A protein surface that sets greasy side chains beside acidic ones poses a double problem: a binder must cover the hydrocarbon without stranding a charge away from water. The target here, a GNAT family N-acetyltransferase from Enterobacterales, offered such a surface to a nanobody. All structures and outcomes below were computed, so they are predictions of binding rather than measurements.

Target sequence: MGIQFRLAHASDVEAIFDVRTSVTENHLSRKEMQQMGITEATIAAMIAQGPCAWVAIDNGKIVGFSMILTDEGCLFSACVVPDYENKGIGRGLVSAAETELFKHHQIA

Starting nanobody, numbered sequentially rather than by an antibody scheme: QVQLVESGGGLVQPGGRLRLSCAASGFPFAFYRMQWYRQSPGTERELVAAIRAVGGRTDYGDSVKGRFTISRDNAKTTVYLEMNSLKPEDTATYYCSARINGQNYWGRGTQVTVSS

Predicted structure:
Amino acid sequence: MGIQFRLAHASDVEAIFDVRTSVTENHLSRKEMQQMGITEATIAAMIAQGPCAWVAIDNGKIVGFSMILTDEGCLFSACVVPDYENKGIGRGLVSAAETELFKHHQIA
Amino acid sequence: QVQLVESGGGLVQPGGRLRLSCAASGFPFAFYRMQWYRQSPGTERELVAAIRAVGGRTDYGDSVKGRFTISRDNAKTTVYLEMNSLKPEDTATYYCSARINGQNYWGRGTQVTVSS
């Protein structure tokens, strides 16, 4: 399996939203997220301020993401496109996020 | 740009109740802890209630515990303070607050006056 994990860049945000809107459980549209103040611009700004999101990549395509809320000290979200479920990708995304959460716990 | 707009304050008799609302905009509301503070003339601003972004956990100041309830509606980007059994000591300006990246943002406040 050639899945790569890396820290998200601000340029990944459109793909992250595509993943988030591709899931059927707990689905949210872009409009619903916008009503909550969750937009590509606000997420890009958060990513630019420091490590808070990770992506899973298969052949250059983002197929999953995870995100933490550093102020809350918790995992916020981990999503994988339906075709890539049950392949350990979600676990990899959570592991990357937890590594960053651990740094904040020790620092704070 | 962060905006917090409180409403629902007013004059009420002791033992009465009020519901405060705080409409929030300009930030991803669902990601951040929300708070109510209050301040009487000549005193420091004090925490009344807080609600976390995740899990719905709440904290209350000792003087309001059991009488006040904080809640949030992420779809409406609004936080509420239900105030019951109001006392003259609850008279204050009530401020909505968001804690974002270690910095507090404040609304203009809404006045609550408890007097016979």
């Amino acid at each position: 399996m050639g899945i790569q994990f890396r820290l998200a860049h601000a340029s990944d945000v459109e793909a992250i939203f595509d993943v988030r809107t591709s899931v059927t459980e707990n689905h949210l549209s872009r409009k619903e997220m916008q009503q909550m103040g969750i937009t590509e611009a606000t997420i890009a700004a958060m990513i630019a301020q420091g490590p808070c999101a990770w992506v899973a990549i298969d052949n250059g395509k983002i197929v999953g993401f995870s995100m933490i809320l550093t102020d809350e000290g918790c995992l916020f979200s981990a999503c994988v496109v339906p075709d890539y479920e049950n392949k350990g990708i979600g676990r990899g995304l959570v592991s990357a996020a937890e590594t960053e959460l651990f740094k904040h716990h020790q620092i704070a | 740009q962060v905006q917090l707009v409180e409403s629902g304050g007013g004059l009420v008799q002791p033992g009465g109740r009020l519901r405060l609302s705080c409409a929030a905009s300009g930030f991803p509301f669902a990601f951040y802890r929300m708070q109510w503070y209050r301040q009487s003339p000549g005193t420091e601003r004090e925490l009344v209630a807080a609600i976390r972004a995740v899990g719905g956990r709440t904290d209350y100041g000792d003087s309001v515990k059991g009488r006040f309830t904080i809640s949030r509606d992420n779809a409406k980007t609004t936080v509420y303070l239900e105030m019951n059994s109001l006392k003259p000591e609850d008279t204050a300006t009530y401020y909505c607050s968001a804690r974002i990246n270690g910095q507090n943002y404040w609304g203009r406040g809404t006045q609550v006056t408890v007097s016979s």

At the outset, binder F31 in CDR1 lay against the target's hydrophobic I38, I43, M46, M67, L69 and F76. Binder R52 in CDR2 paired with target E72, while CDR3 reached target Q49 and D71. Each trial edited the best design so far, called the template.

With F31W/R52Y, the binder was predicted to hold the target less firmly. The variant could not be placed reliably, so its contacts were unknown. Tryptophan may have been too large for the hydrophobic site of F31, and tyrosine could not reproduce the salt bridge to target E72.

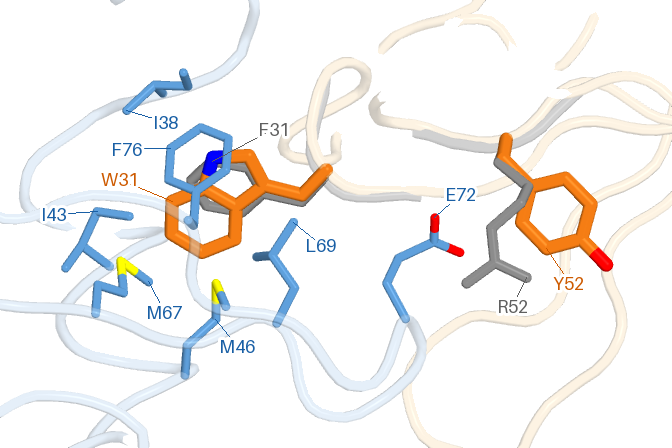
F31W/R52Y is laid onto the earlier pose near target I38, M46, E72 and F76, with old side chains gray, new ones orange and target residues blue. In every panel, a dashed line is a polar contact in that particular model; a bond that most other predictions lack is treated as absent in the text.

I100N, in CDR3, favored binding in the model. Isoleucine had grazed target D71, and asparagine only brushed M46, L69 and D71. Elsewhere, binder P28 gained contact with target I43, and the backbone of binder V54 hydrogen-bonded to target E72. The faint contacts at position 100 did not explain the gain, but the edit entered the template.

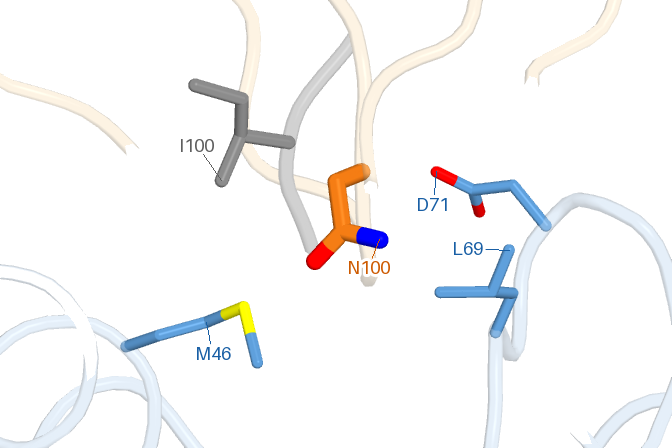
I100N is shown near target M46, L69 and D71, with the old binder laid onto the new pose.

When R99Y/G102L was introduced into the template, predicted binding declined sharply. In CDR3, R99 had formed a salt bridge with target D71, and the backbone of G102 had hydrogen-bonded to the same residue. No dependable pose emerged, and either substitution could have disturbed this arrangement.

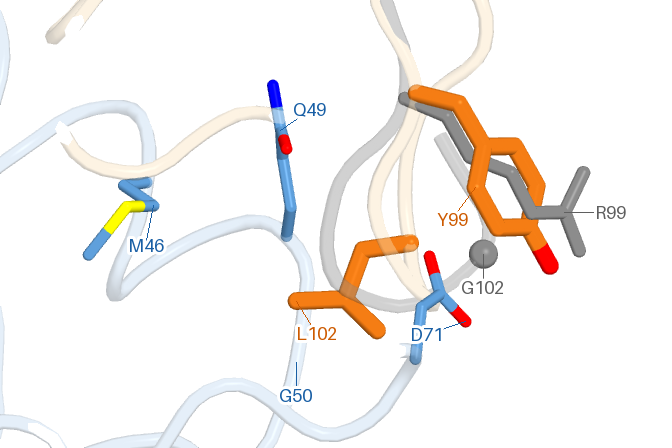
R99Y/G102L is laid onto the earlier pose near target Q49, G50 and D71.

With F31L/R52S, the binder was expected to hold the target just as firmly. Leucine kept target I38, M46 and F76 but no longer reached I43, M67 or L69, and serine scarcely met E72. New contacts may have compensated: binder R57 formed a salt bridge with target E72, and binder A30 made a backbone hydrogen bond with target M36. The template stayed unchanged.

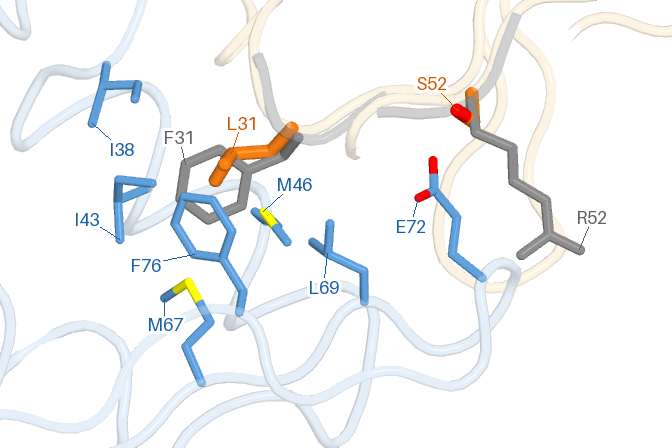
F31L/R52S is shown beside target I38, M46, E72 and F76.

N100I/Q103R, in CDR3, disfavored binding in the model and left the pose uncertain. The pair restored isoleucine at the lightly engaged position 100 and put a longer, charged side chain where Q103 had rested on target Q49. Their contributions could not be separated.

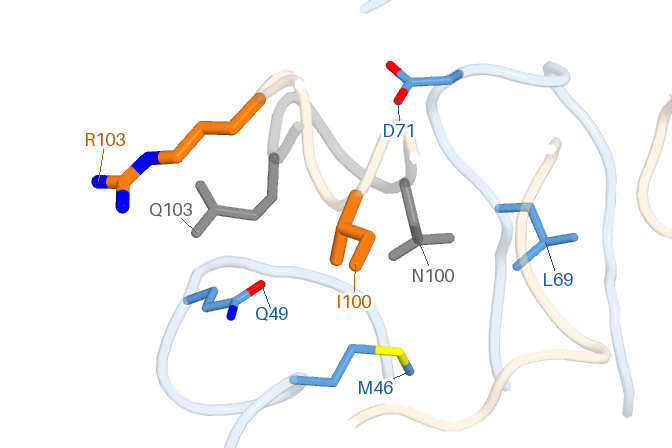
N100I/Q103R is laid onto the earlier pose near target Q49, L69 and D71.

When G102R was introduced alone, computed binding fell steeply. No credible pose replaced the one in which the glycine backbone bonded to target D71. Arginine might seem a natural partner for aspartate, but both it and leucine had now appeared here in much poorer variants. The loop probably needed glycine's small size or its unusual backbone freedom.

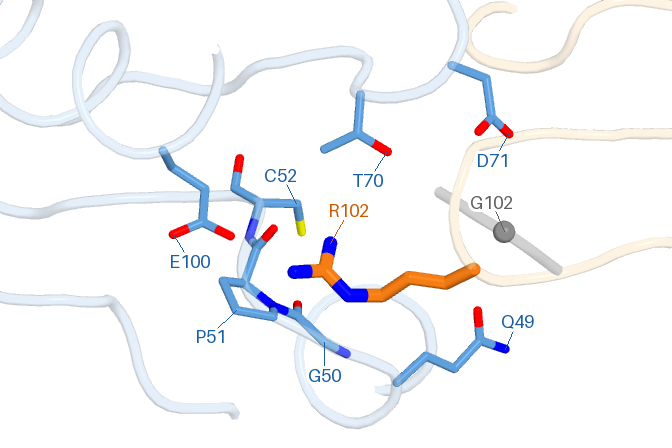
G102R is laid onto the earlier pose near target Q49, G50, T70 and D71.

With F27W/F29Q, the binder was predicted to hold the target far less firmly. In CDR1, F27 had skimmed target M36, G37 and T42, while F29 made a backbone hydrogen bond with M36. The variant had no reliable pose. Since neither ring had packed substantially on the target, they may have served to shape the loop.

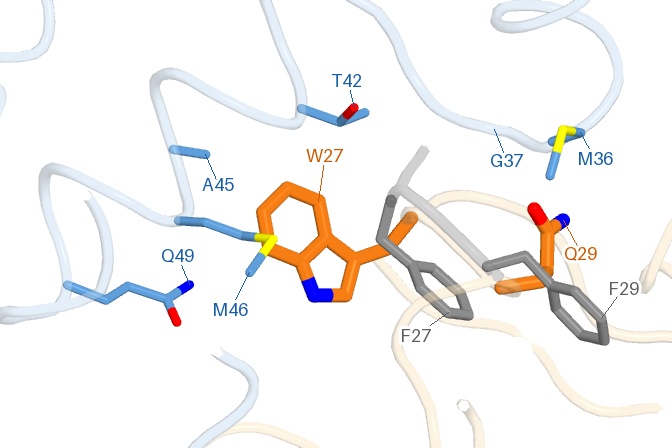
F27W/F29Q is shown near target M36, G37 and T42.

Y32H/N101R strongly favored binding in the model. In CDR3, R101 gave up asparagine's hydrogen bonds to target T70, kept the backbone bond to D71, and laid its long side chain against Q49 and G50. In CDR1, H32 lightly touched target M46, Q49 and D71, where tyrosine had grazed only Q49. The pose shifted, taking binder P28 off target I38 and I43 and onto A45 and Q49. This reseating may have produced the gain, though neither edit could claim it alone. Both were carried forward.

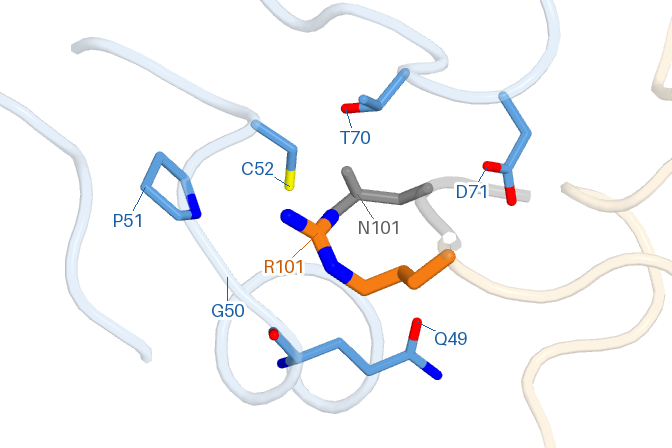
N101R is shown beside target Q49, G50, T70 and D71.

When R52Y was introduced into this template, predicted binding held steady. Tyrosine still packed against target E72 but lost arginine's salt bridge, so that charge pair appeared dispensable. This cast suspicion on F31W in the first trial, although the template had since changed. R52Y was not retained.

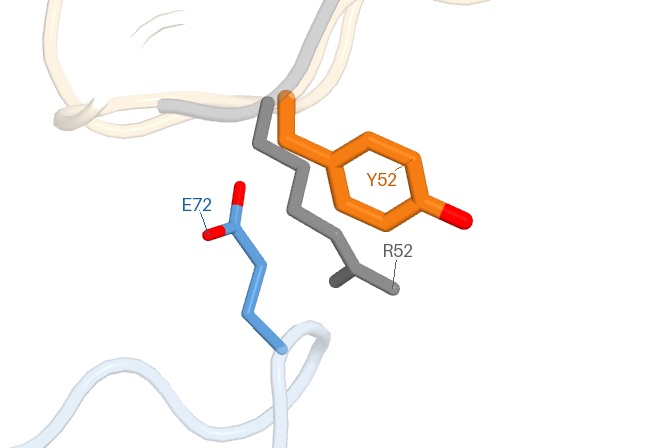
R52Y is shown beside target E72.

With P28H/H32F, the binder was expected to hold the target much more weakly, and it could not be positioned with confidence. P28 had nestled against target T42, A45, M46 and Q49, where a bulkier histidine might not fit. Phenylalanine also removed the hydrogen-bonding capacity of binder position 32 near target Q49 and D71.

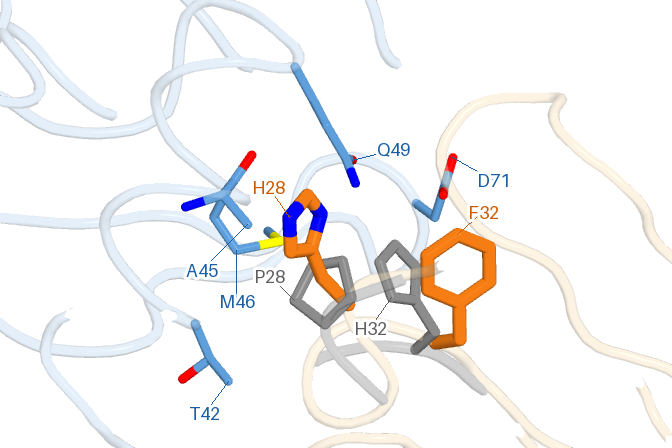
P28H/H32F is laid onto the earlier pose near target T42, A45, M46 and Q49.

P28V/A53N heavily disfavored binding in the model, again without a trustworthy pose. Valine is close to proline in size but lacks the ring that restrains the backbone. In CDR2, A53 had packed against target E72 and bonded to it through the backbone, so asparagine may have crowded that approach.

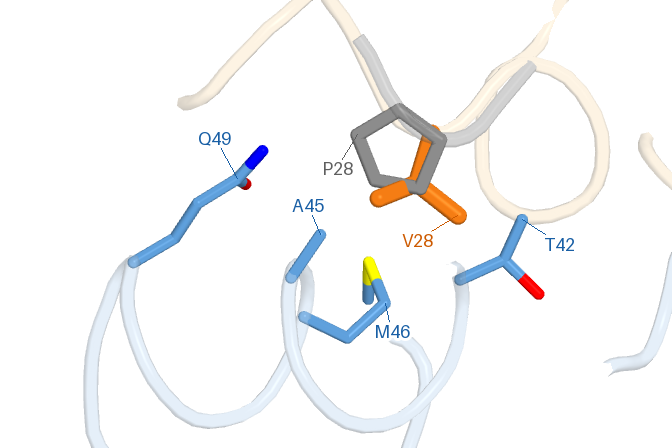
P28V is laid onto the earlier pose near target T42, A45, M46 and Q49.

When F31S/R33N was introduced, computed binding dropped sharply and the pose became indeterminate. Binder R33 had only skirted target E72, whereas F31 covered the hydrophobic patch. The likelier cause was therefore serine, which is too small and polar to cover even the part that leucine had reached.

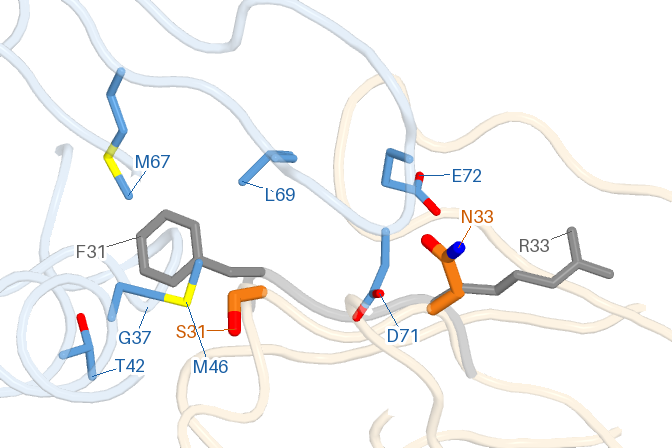
F31S/R33N is laid onto the earlier pose near target M46, M67, L69 and E72.

With P28T/R99H, the binder was predicted to grip the target far less firmly, and no clear pose was found. Binder R99 by now made only glancing contact with target D71. Every replacement of P28 had accompanied a large loss, which suggested a need for proline, although none was tested alone.

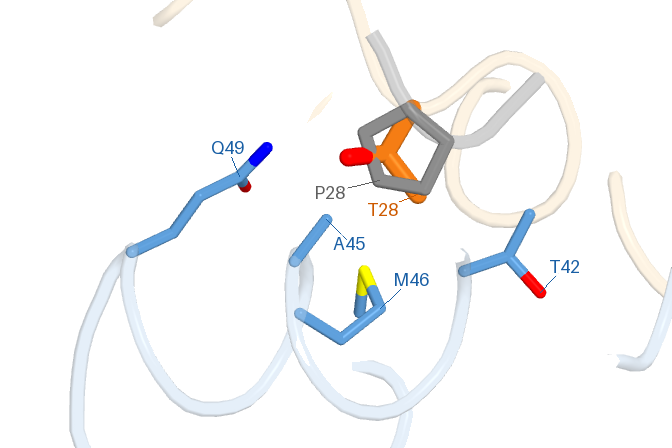
P28T is laid onto the earlier pose near target T42, A45, M46 and Q49.

V54I, in CDR2, had a neutral influence on modelled binding. Valine had packed on target F76, and the slightly longer isoleucine also reached I38. The extra contact evidently counted for little, and the template kept valine.

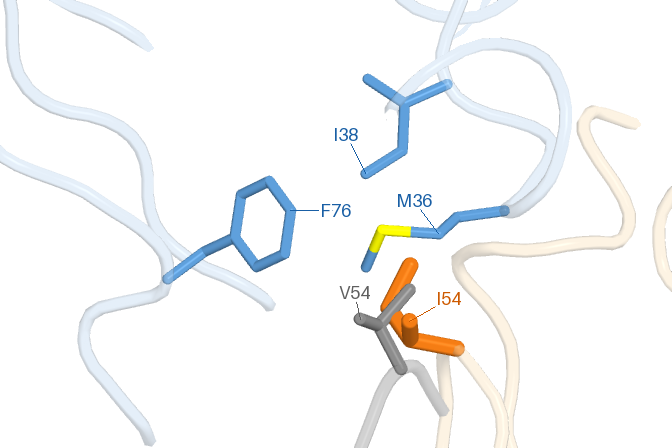
V54I is shown beside target M36, I38 and F76.

When R52H/N100I was introduced, predicted binding improved. Histidine exchanged the salt bridge to target E72 for a hydrogen bond while still packing against it, and binder H32 gained a hydrogen bond to target Q49. I100, like asparagine, only brushed target Q49 and D71. The new hydrogen bonds were a plausible cause, and the return of isoleucine suggested that any preference at position 100 depended on its surroundings. Both edits joined the template.

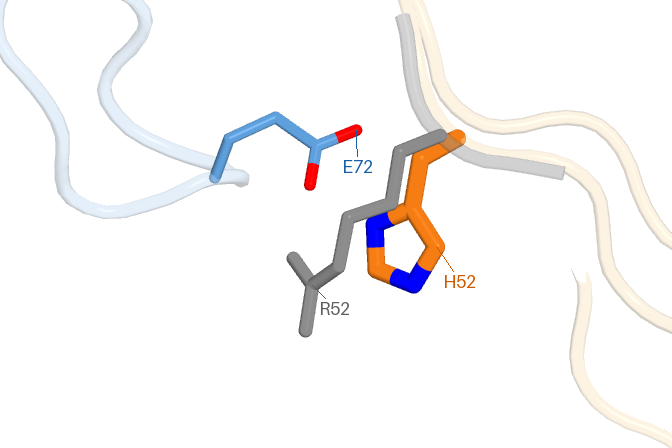
R52H is shown beside target E72.

With V54M/R99Y, the binder was expected to hold the target more firmly. Methionine, long and flexible, extended valine's contact with target F76 to I38 and M36. Tyrosine packed on target D71 as arginine had, and binder framework residue A75 met target Q35, while binder R101 left target G50. Wider hydrophobic coverage may have helped, though the edits were not separated. The tolerance of Y99 also pointed to G102L as the earlier liability. Both edits were kept.

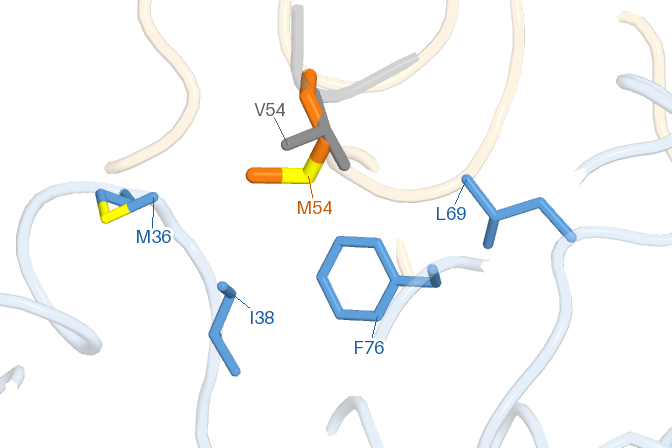
V54M is shown beside target M36, I38, L69 and F76.

This design was the best overall, with predicted binding far better than at the start and a confidently modelled interface. It differed from the starting nanobody by Y32H/R52H/V54M/R99Y/N101R.

Final sequence: QVQLVESGGGLVQPGGRLRLSCAASGFPFAFHRMQWYRQSPGTERELVAAIHAMGGRTDYGDSVKGRFTISRDNAKTTVYLEMNSLKPEDTATYYCSAYIRGQNYWGRGTQVTVSS

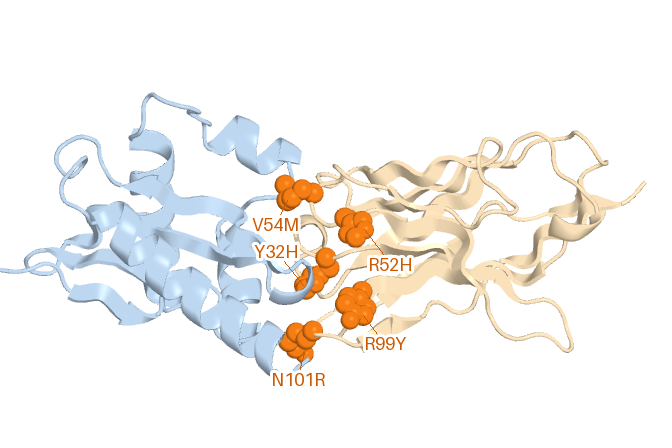
The final complex is shown with the target pale blue, the binder pale orange and the side chains that differ from the start as orange spheres.

For this target, the predictions favored covering the hydrophobic patch around I38, M46 and F76 with phenylalanine at binder position 31, flanked by methionine at 54. Leucine at 31 was tolerated in one pairing, whereas variants bearing serine or tryptophan fared worse. Proline at 28 suited the target helix from T42 to Q49, and H32 and R101 together engaged target Q49. The acidic target residues did not demand salt bridges: E72 was met by hydrogen bonds from binder H52 and the A53 backbone, and D71 by packing from binder Y99 and the backbones of R101 and G102. The predictions argued most directly against a large side chain at binder position 102 and, on the evidence of paired edits, against replacing P28 or the phenylalanines at 27 and 29.